# A minibinder for an Anastrepha odorant-binding protein

The binder covers a largely helical surface of general odorant-binding protein 56h-like from Anastrepha, where aliphatic and aromatic side chains lie beside a few polar and charged ones. Its 63 residues meet this surface mainly through helix 3. All structures and binding effects here are computed, with nothing tested in the lab.

Target sequence: MRLLQRHHVINSAELVLLLAKSAIIDAATLEMLNNCREENNVSEKELGQYMANKLDAADSTHNFKCFVKCTIEKFGFYKNNMLDEVLATKFIMDNAKDKQSNVESVKDVIKKCNQMKGADACDTASQIVSCFVKAELKVFQ

Starting binder: MTLEEVAATAKDPEAFKEASAAYEEELLRRLDEEDSPETRKDLENLYLVMIYYGYFINPGALQ

Predicted complex (target, then binder):
């Protein structure tokens, strides 16, 4: 609409307001993701290569794995190199409201995935997330 | 196309995949014509939204 008039450059504040209206992601969440990207030296090219290869976090670069760890820590459901069972369950159930959810299955998946251990803390976080994403595909399909 | 328009398709995973791919192609084309910080930032934001969507909102939807 008029915010996209020719040659108008959307600044960070305008982008934040537009995303808040879309209801998919709020401004604070996008800012948090970008902060984690910067802290862990993940370029837009690396993000694009990750997306193009359709790789999961467990097969990605070290910097991307640390980006993943940063994001789940900032969301508040990852502590002490594991998913917090209460907070992670709540986060998942809040975001999957359109599906018939099985709370016990989600809790069981979290317990299973929390047993993953990688070569370092970033790899551990990435293996846990990869485990969870793969299990979510099976449980909610 | 805009990031807002891509984000507005989120409730339909196939629509989101199409919109995100189309916007990515547009941004890459602009970047190839002129390597600008603004276009790079737009592309970064698109990728962050896509990752968030596929990890946390609808896991596996972009696979």
């Amino acid at each position: 609409m008029r915010l996209l008039q020719r040659h108008h450059v959307i600044n960070s504040a305008e982008l934040v307001l537009l995303l808040a209206k879309s209801a998919i992601i709020d401004a604070a969440t996008l800012e948090m993701l970008n902060n984690c990207r910067e802290e862990n030296n993940v370029s837009e090219k690396e993000l694009g290569q990750y997306m193009a290869n359709k790789l999961d976090a467990a097969d990605s670069t070290h910097n991307f794995k640390c980006f993943v760890k940063c994001t789940i820590e900032k969301f508040g459901f990852y502590k002490n190199n594991m998913l917090d069972e209460v907070l992670a369950t709540k986060f998942i159930m809040d975001n999957a409201k359109d599906k018939q959810s099985n709370v016990e299955s989600v809790k069981d998946v979290i317990k299973k995935c929390n047993q993953m251990k990688g070569a370092d803390a970033c790899d551990t976080a990435s293996q846990i997330v990869s485990c969870f994403v793969k299990a979510e595909l099976k449980v909610f399909q | 196309m805009t990031l807002e328009e891509v984000a507005a398709t989120a409730k339909d995973p196939e629509a989101f995949k199409e919109a995100s791919a189309a916007y990515e192609e547009e941004l890459l084309r602009r970047l190839d014509e002129e390597d600008s910080p603004e276009t790079r930032k737009d592309l970064e934001n698109l990728y962050l939204v896509m990752i968030y969507y596929g990890y946390f909102i609808n896991p596996g939807a972009l696979q």

Each round is compared with the baseline, the best design up to that point.

## The far end of helix 3

Round 1 changes Phe56 to Asn. The binder's phenylalanine sits among the target's Ile72, Phe75, Phe77 and Phe91. The variant is predicted to bind worse, and no reliable placement emerges for it. A small polar amide is probably a poor filler for this oily pocket.

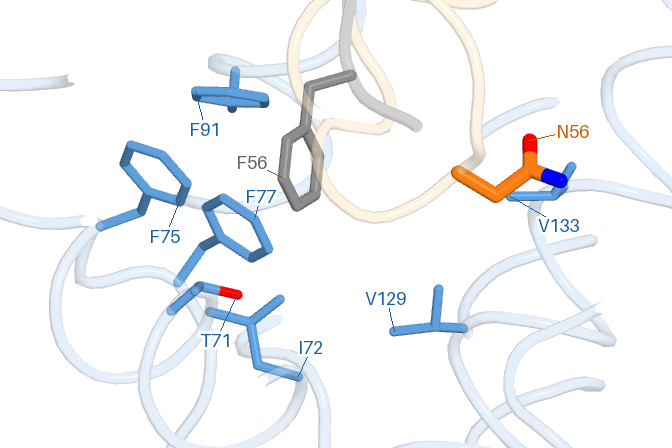
Phe56 to Asn, laid onto the earlier pose near target Ile72, Phe75, Phe77 and Phe91, with the old side chain gray, the new one orange and target residues blue. Here and below, any dashes link polar atoms that lie close in one sampled model; the text counts only contacts that most of the models share.

Round 2 replaces Ile57, which rests against the target's Asn95, with Leu. This ranks lower, and the binder's position again becomes uncertain. The side chains are equal in size, so branching may matter, though the contacts do not show why. The starting design remains the baseline.

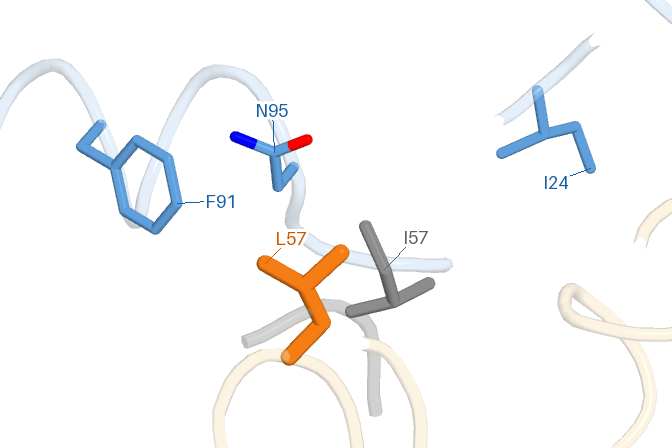
Ile57 to Leu, with target Ile24, Phe91 and Asn95.

## The polar edge and the tail

Round 3 takes Arg40, which only grazes the target's Glu44, to His. The replacement is predicted to be helpful and enters the baseline. His40 lies against that glutamate and hydrogen-bonds to it, perhaps because a compact ring holds its donor in place better than a flexible chain. Elsewhere, the binder's Tyr53 gains a hydrogen bond to the backbone of target Ile25.

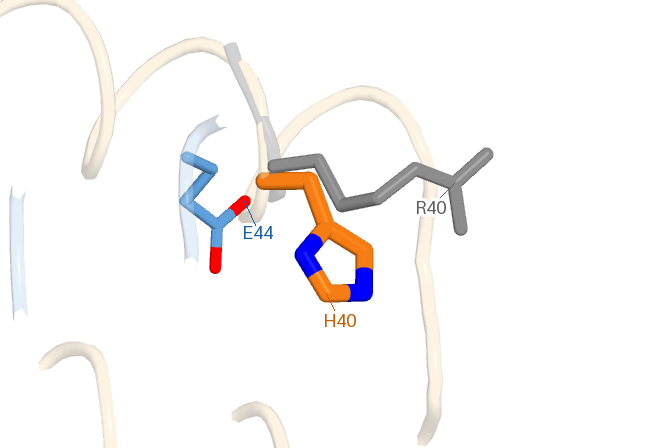
Arg40 to His, with target Glu44.

Round 4 combines His40 to Lys, at the hydrogen bond to target Glu44, with Gln63 to Tyr, at a terminal residue with no steady contact. The pair ranks lower and is dropped. Tyr63 reaches the target's Val133, but Lys40 hardly meets the glutamate, and Tyr53 loses hold of target Ile25. Lysine resembles the earlier arginine here, although the blame cannot be divided.

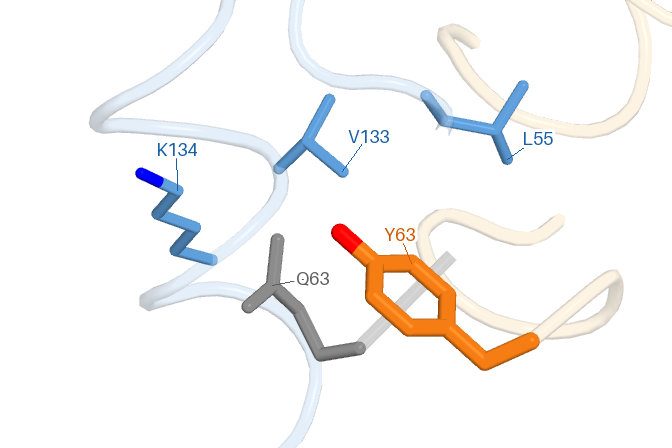
Gln63 to Tyr, with the old binder laid onto the new pose near target Leu55, Val133 and Lys134.

In round 5, Asn45 becomes Asp. The asparagine touches the target's Leu30 and hydrogen-bonds to its Asn34. The change is predicted to be harmless, but is not adopted. Asp45 keeps the leucine contact without the hydrogen bond, suggesting that this bond contributes little.

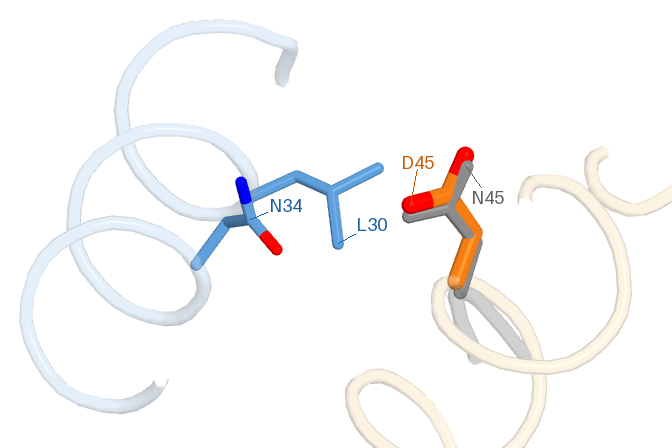
Asn45 to Asp, with target Leu30 and Asn34.

## The flanks of the hydrophobic surface

Round 6 pairs Ala7 to Ile with Leu62 to Phe. Ala7, on helix 1, just brushes the target's Ile25, while Leu62, in the tail, has no lasting partner. This design is predicted to bind better, and both replacements carry forward. Ile7 contacts target Ile24 and Ile25, and Phe62 meets target Met51, which the binder's Tyr47 leaves. Either larger side chain could help by covering more nonpolar surface.

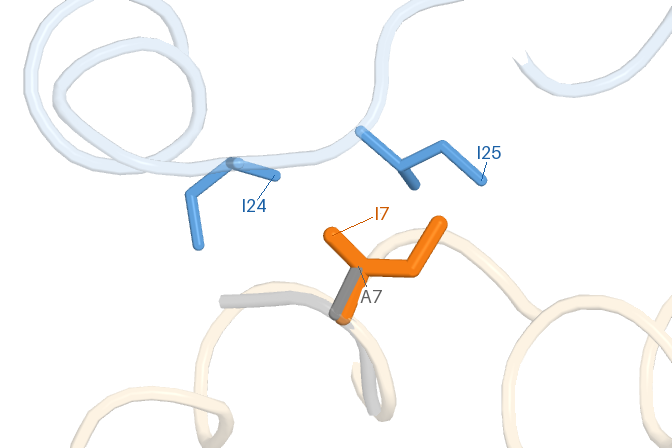
Ala7 to Ile, with target Ile24 and Ile25.

Round 7 changes Tyr53 to Glu. The tyrosine lies along target Ile24 and Ile25 and bonds to the latter's backbone. The ranking is about level, so the baseline stays. Glu53 makes only glancing contact, while the binder's Lys11 reaches Ile24 and its Tyr47 regains target Met51. The tyrosine's contacts appear dispensable, or are compensated.

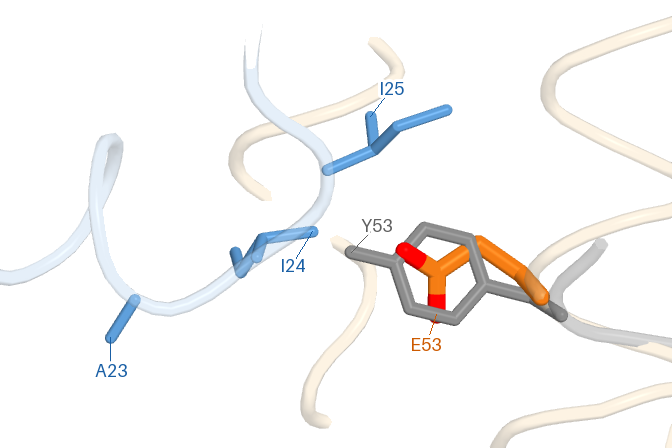
Tyr53 to Glu, with target Ala23, Ile24 and Ile25.

Round 8 swaps Tyr55, which contacts the target's Ala57, Val129 and Val133, for Ile. The variant is predicted to bind far better and becomes the baseline. Ile55 retains both valines, and neighboring Phe56 picks up target Phe77 and Phe91, although Tyr53 lets go of target Ile25. A smaller aliphatic group plausibly suits the valines and lets Phe56 settle into its pocket.

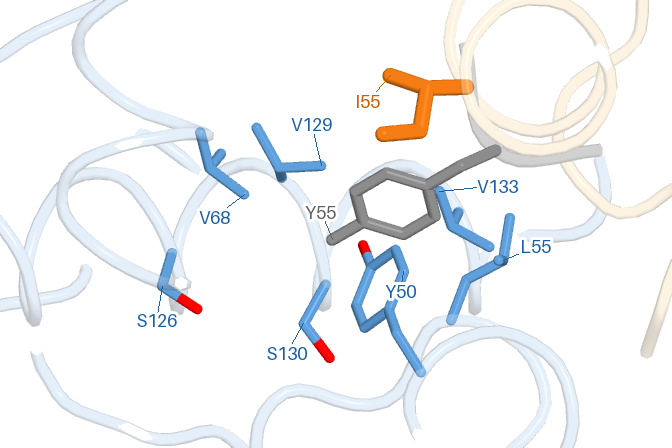
Tyr55 to Ile, with target residues including Tyr50, Val129 and Val133.

## The middle of helix 3

Round 9 introduces Tyr47 to Arg and Leu48 to Arg. Tyr47 covers the target's Glu44, Leu47, Gly48 and Met51, and Leu48 nestles among its Leu30, Leu33, Asn34, Leu47 and Phe67. The design ranks far lower, cannot be placed with confidence, and is discarded. Burying charge against mostly nonpolar residues is the likely cost, though neither replacement is tested alone.

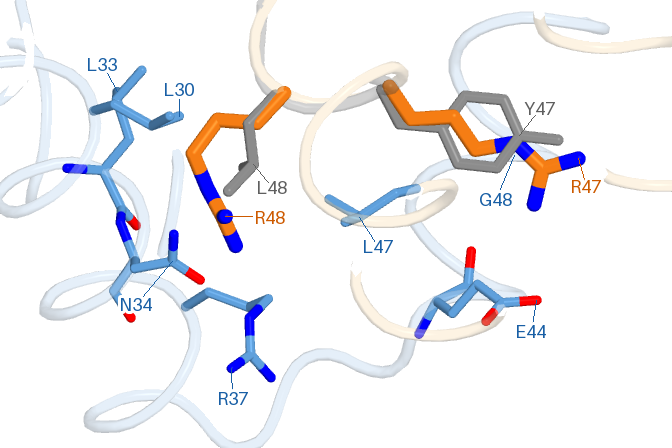
Leu48 to Arg and Tyr47 to Arg, laid onto the earlier pose near target Leu30, Leu33, Glu44 and Leu47.

Round 10 tries Asn45 to Leu, again at the contact with target Leu30 and the hydrogen bond to Asn34. Predicted binding is essentially unchanged, and asparagine stays. Leu45 touches Leu30 while the binder's Leu48 loses it, so the added hydrophobic group may merely redistribute contact.

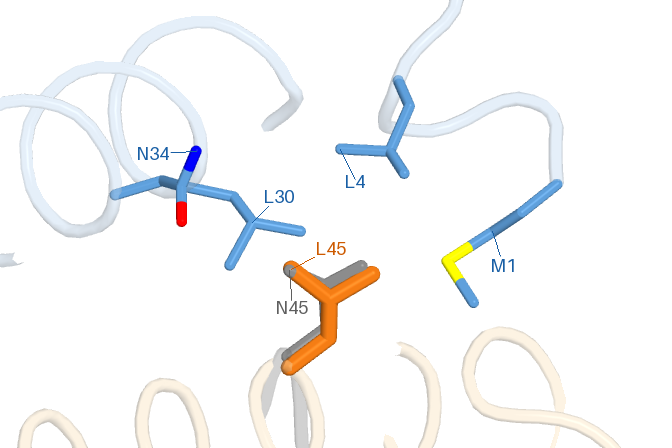
Asn45 to Leu, with target Met1, Leu4, Leu30 and Asn34.

Round 11 makes Phe16 to Arg and Tyr52 to Trp. Phe16, on helix 2, has no steady hold on the target, whereas Tyr52 fits against its Ile25, Thr29, Leu33 and Phe75. Together they are predicted to be very harmful, and neither is kept. Trp52 adds target Ile24, but the binder shifts and its Phe56 loses target Phe75. The larger ring may crowd the site, or Arg16, still without a partner, may disturb the binder's fold.

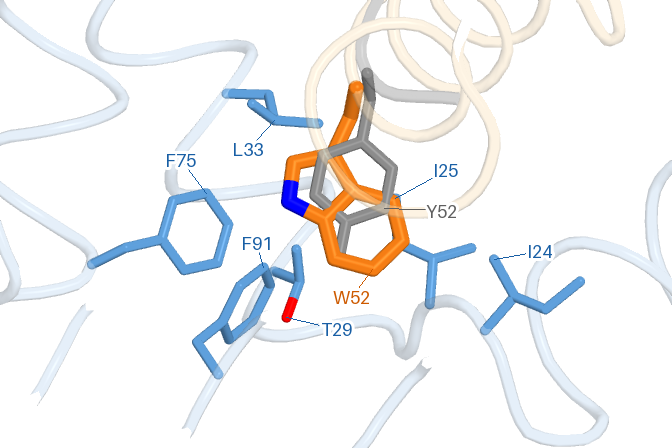
Tyr52 to Trp, with target Ile24, Ile25, Thr29, Leu33, Phe75 and Phe91.

## Helix 3 and the adjoining loop

Round 12 couples Asn45 to Asp with Asn58 to Ala. Asn45 still contacts target Leu30 and Asn34, and Asn58 leans on target Phe140. The combination ranks higher and becomes the baseline. Asp45 keeps only Leu30, and Ala58 stays against Phe140. Since Asp45 alone was neutral, a small nonpolar group beside that ring may explain the gain, but the earlier test used a different baseline.

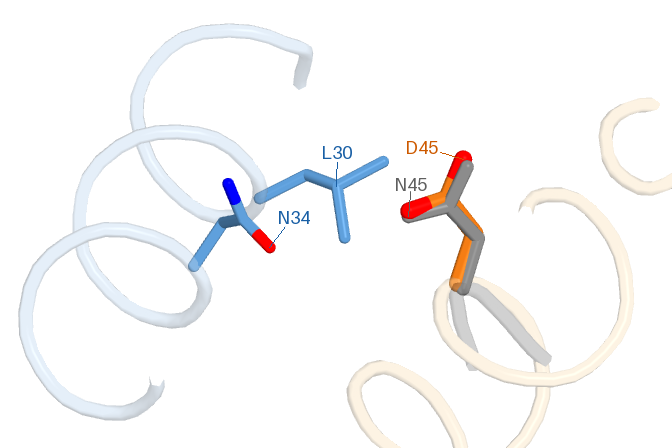
Asn45 to Asp, with target Leu30 and Asn34.

Round 13 turns Ala58, next to target Phe140, into Arg. Binding is predicted to be worse, so alanine remains. Arg58 leaves Phe140 to touch target Lys97 and hydrogen-bond to the backbone of Asn95, while the binder's Gln63 loses a bond to the backbone of target Lys54. The new bond apparently fails to repay these losses and the approach to another positive residue.

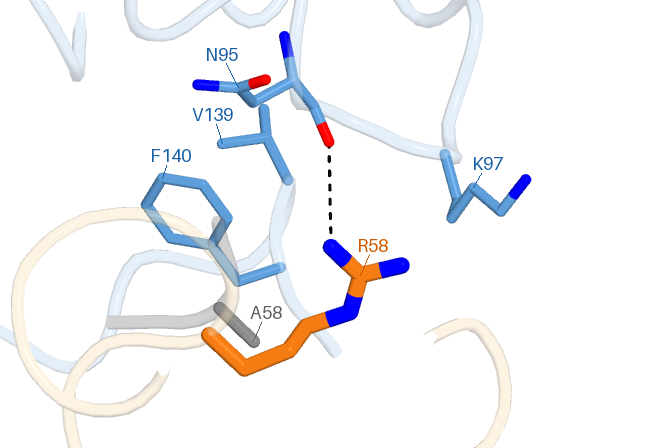
Ala58 to Arg, with target Asn95, Lys97, Val139 and Phe140.

Round 14 joins Glu44 to Tyr with Leu48 to His. The binder's Glu44 forms a salt bridge with target Arg37, though it also lies near the target's own Glu44. Leu48 occupies the pocket around target Leu33 and Phe67. The variant is predicted to bind far worse and is set aside, with no dependable model of the complex. A lost salt bridge and a polar ring in that pocket could each be responsible.

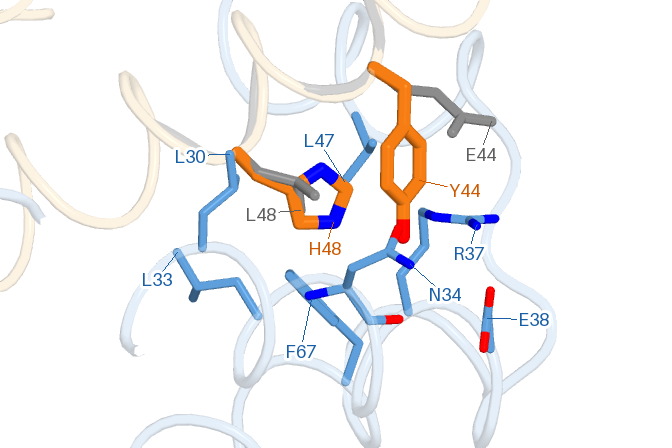
Leu48 to His and Glu44 to Tyr, laid onto the earlier pose near target Leu30, Leu33, Arg37 and Phe67.

Round 15 changes Pro59, a loop residue against target Phe132, to Lys. It ranks far lower, and proline is retained. Lys59 contacts target Phe132, Val133 and Phe140, while the binder's Phe56 loses target Ile72. The broader contact probably cannot offset a charge in nonpolar surroundings and a less rigid loop.

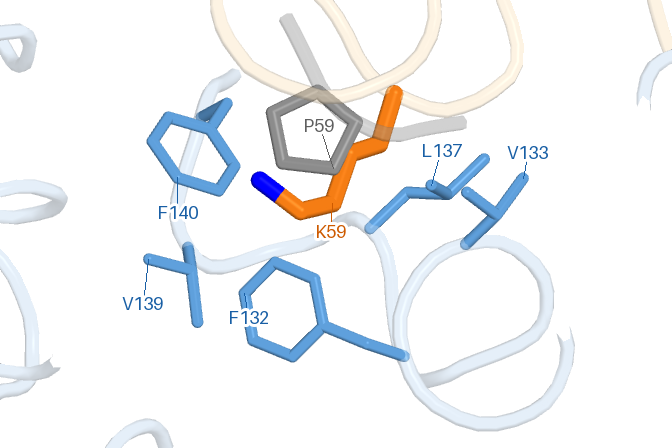
Pro59 to Lys, with target Phe132, Val133, Leu137, Val139 and Phe140.

Round 16 applies Met50 to Tyr and Tyr52 to Ile. Met50 touches target Met51, and Tyr52 spans target Ile25, Thr29, Leu33, Phe75 and Phe91. The pair is predicted to be strongly harmful, leaving the baseline in place. Ile52 reaches only Leu33 and Phe75. Tyr50 keeps Met51, but the binder's Ile51 and Phe62 lose it. An underfilled pocket and crowding near the methionine are both plausible causes.

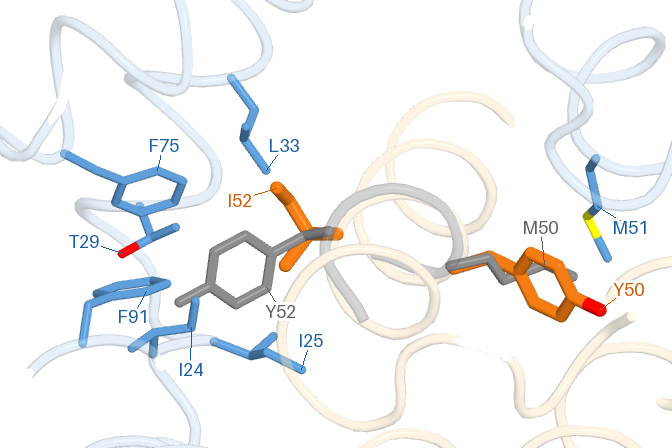
Tyr52 to Ile and Met50 to Tyr, with target Ile25, Leu33, Met51, Phe75 and Phe91.

## The resulting complex

The best design comes from round 12 and carries Ala7 to Ile, Arg40 to His, Asn45 to Asp, Tyr55 to Ile, Asn58 to Ala and Leu62 to Phe. It ranks far higher than the start, with a confidently predicted interface.

Final binder: MTLEEVIATAKDPEAFKEASAAYEEELLRRLDEEDSPETHKDLEDLYLVMIYYGIFIAPGAFQ

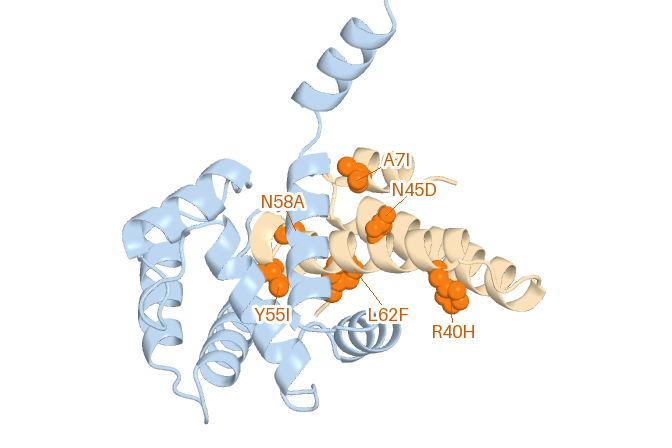
The whole final complex, with the target pale blue, the binder pale orange and side chains that differ from the start as orange spheres.

## What the target wants

The predictions favor a closely fitted hydrophobic face on helix 3: Leu48 against target Leu33 and Phe67, Tyr52 between target Ile25 and Phe75, Phe56 in the aromatic pocket, and Ile at both 55 and 57. The evidence for Leu48 and Tyr52 comes only from paired replacements, as does that for Tyr47, Met50 and Glu44.

Around this core, they favor His40 bonding to target Glu44, a small residue at 58, Pro59, and the nonpolar pair Ile7 and Phe62. Binder positions 45 and 53 appear tolerant. They argue against polar or charged groups in the pockets, resizing Tyr52, and long basic side chains at 40, 58 or 59, even where these add contacts.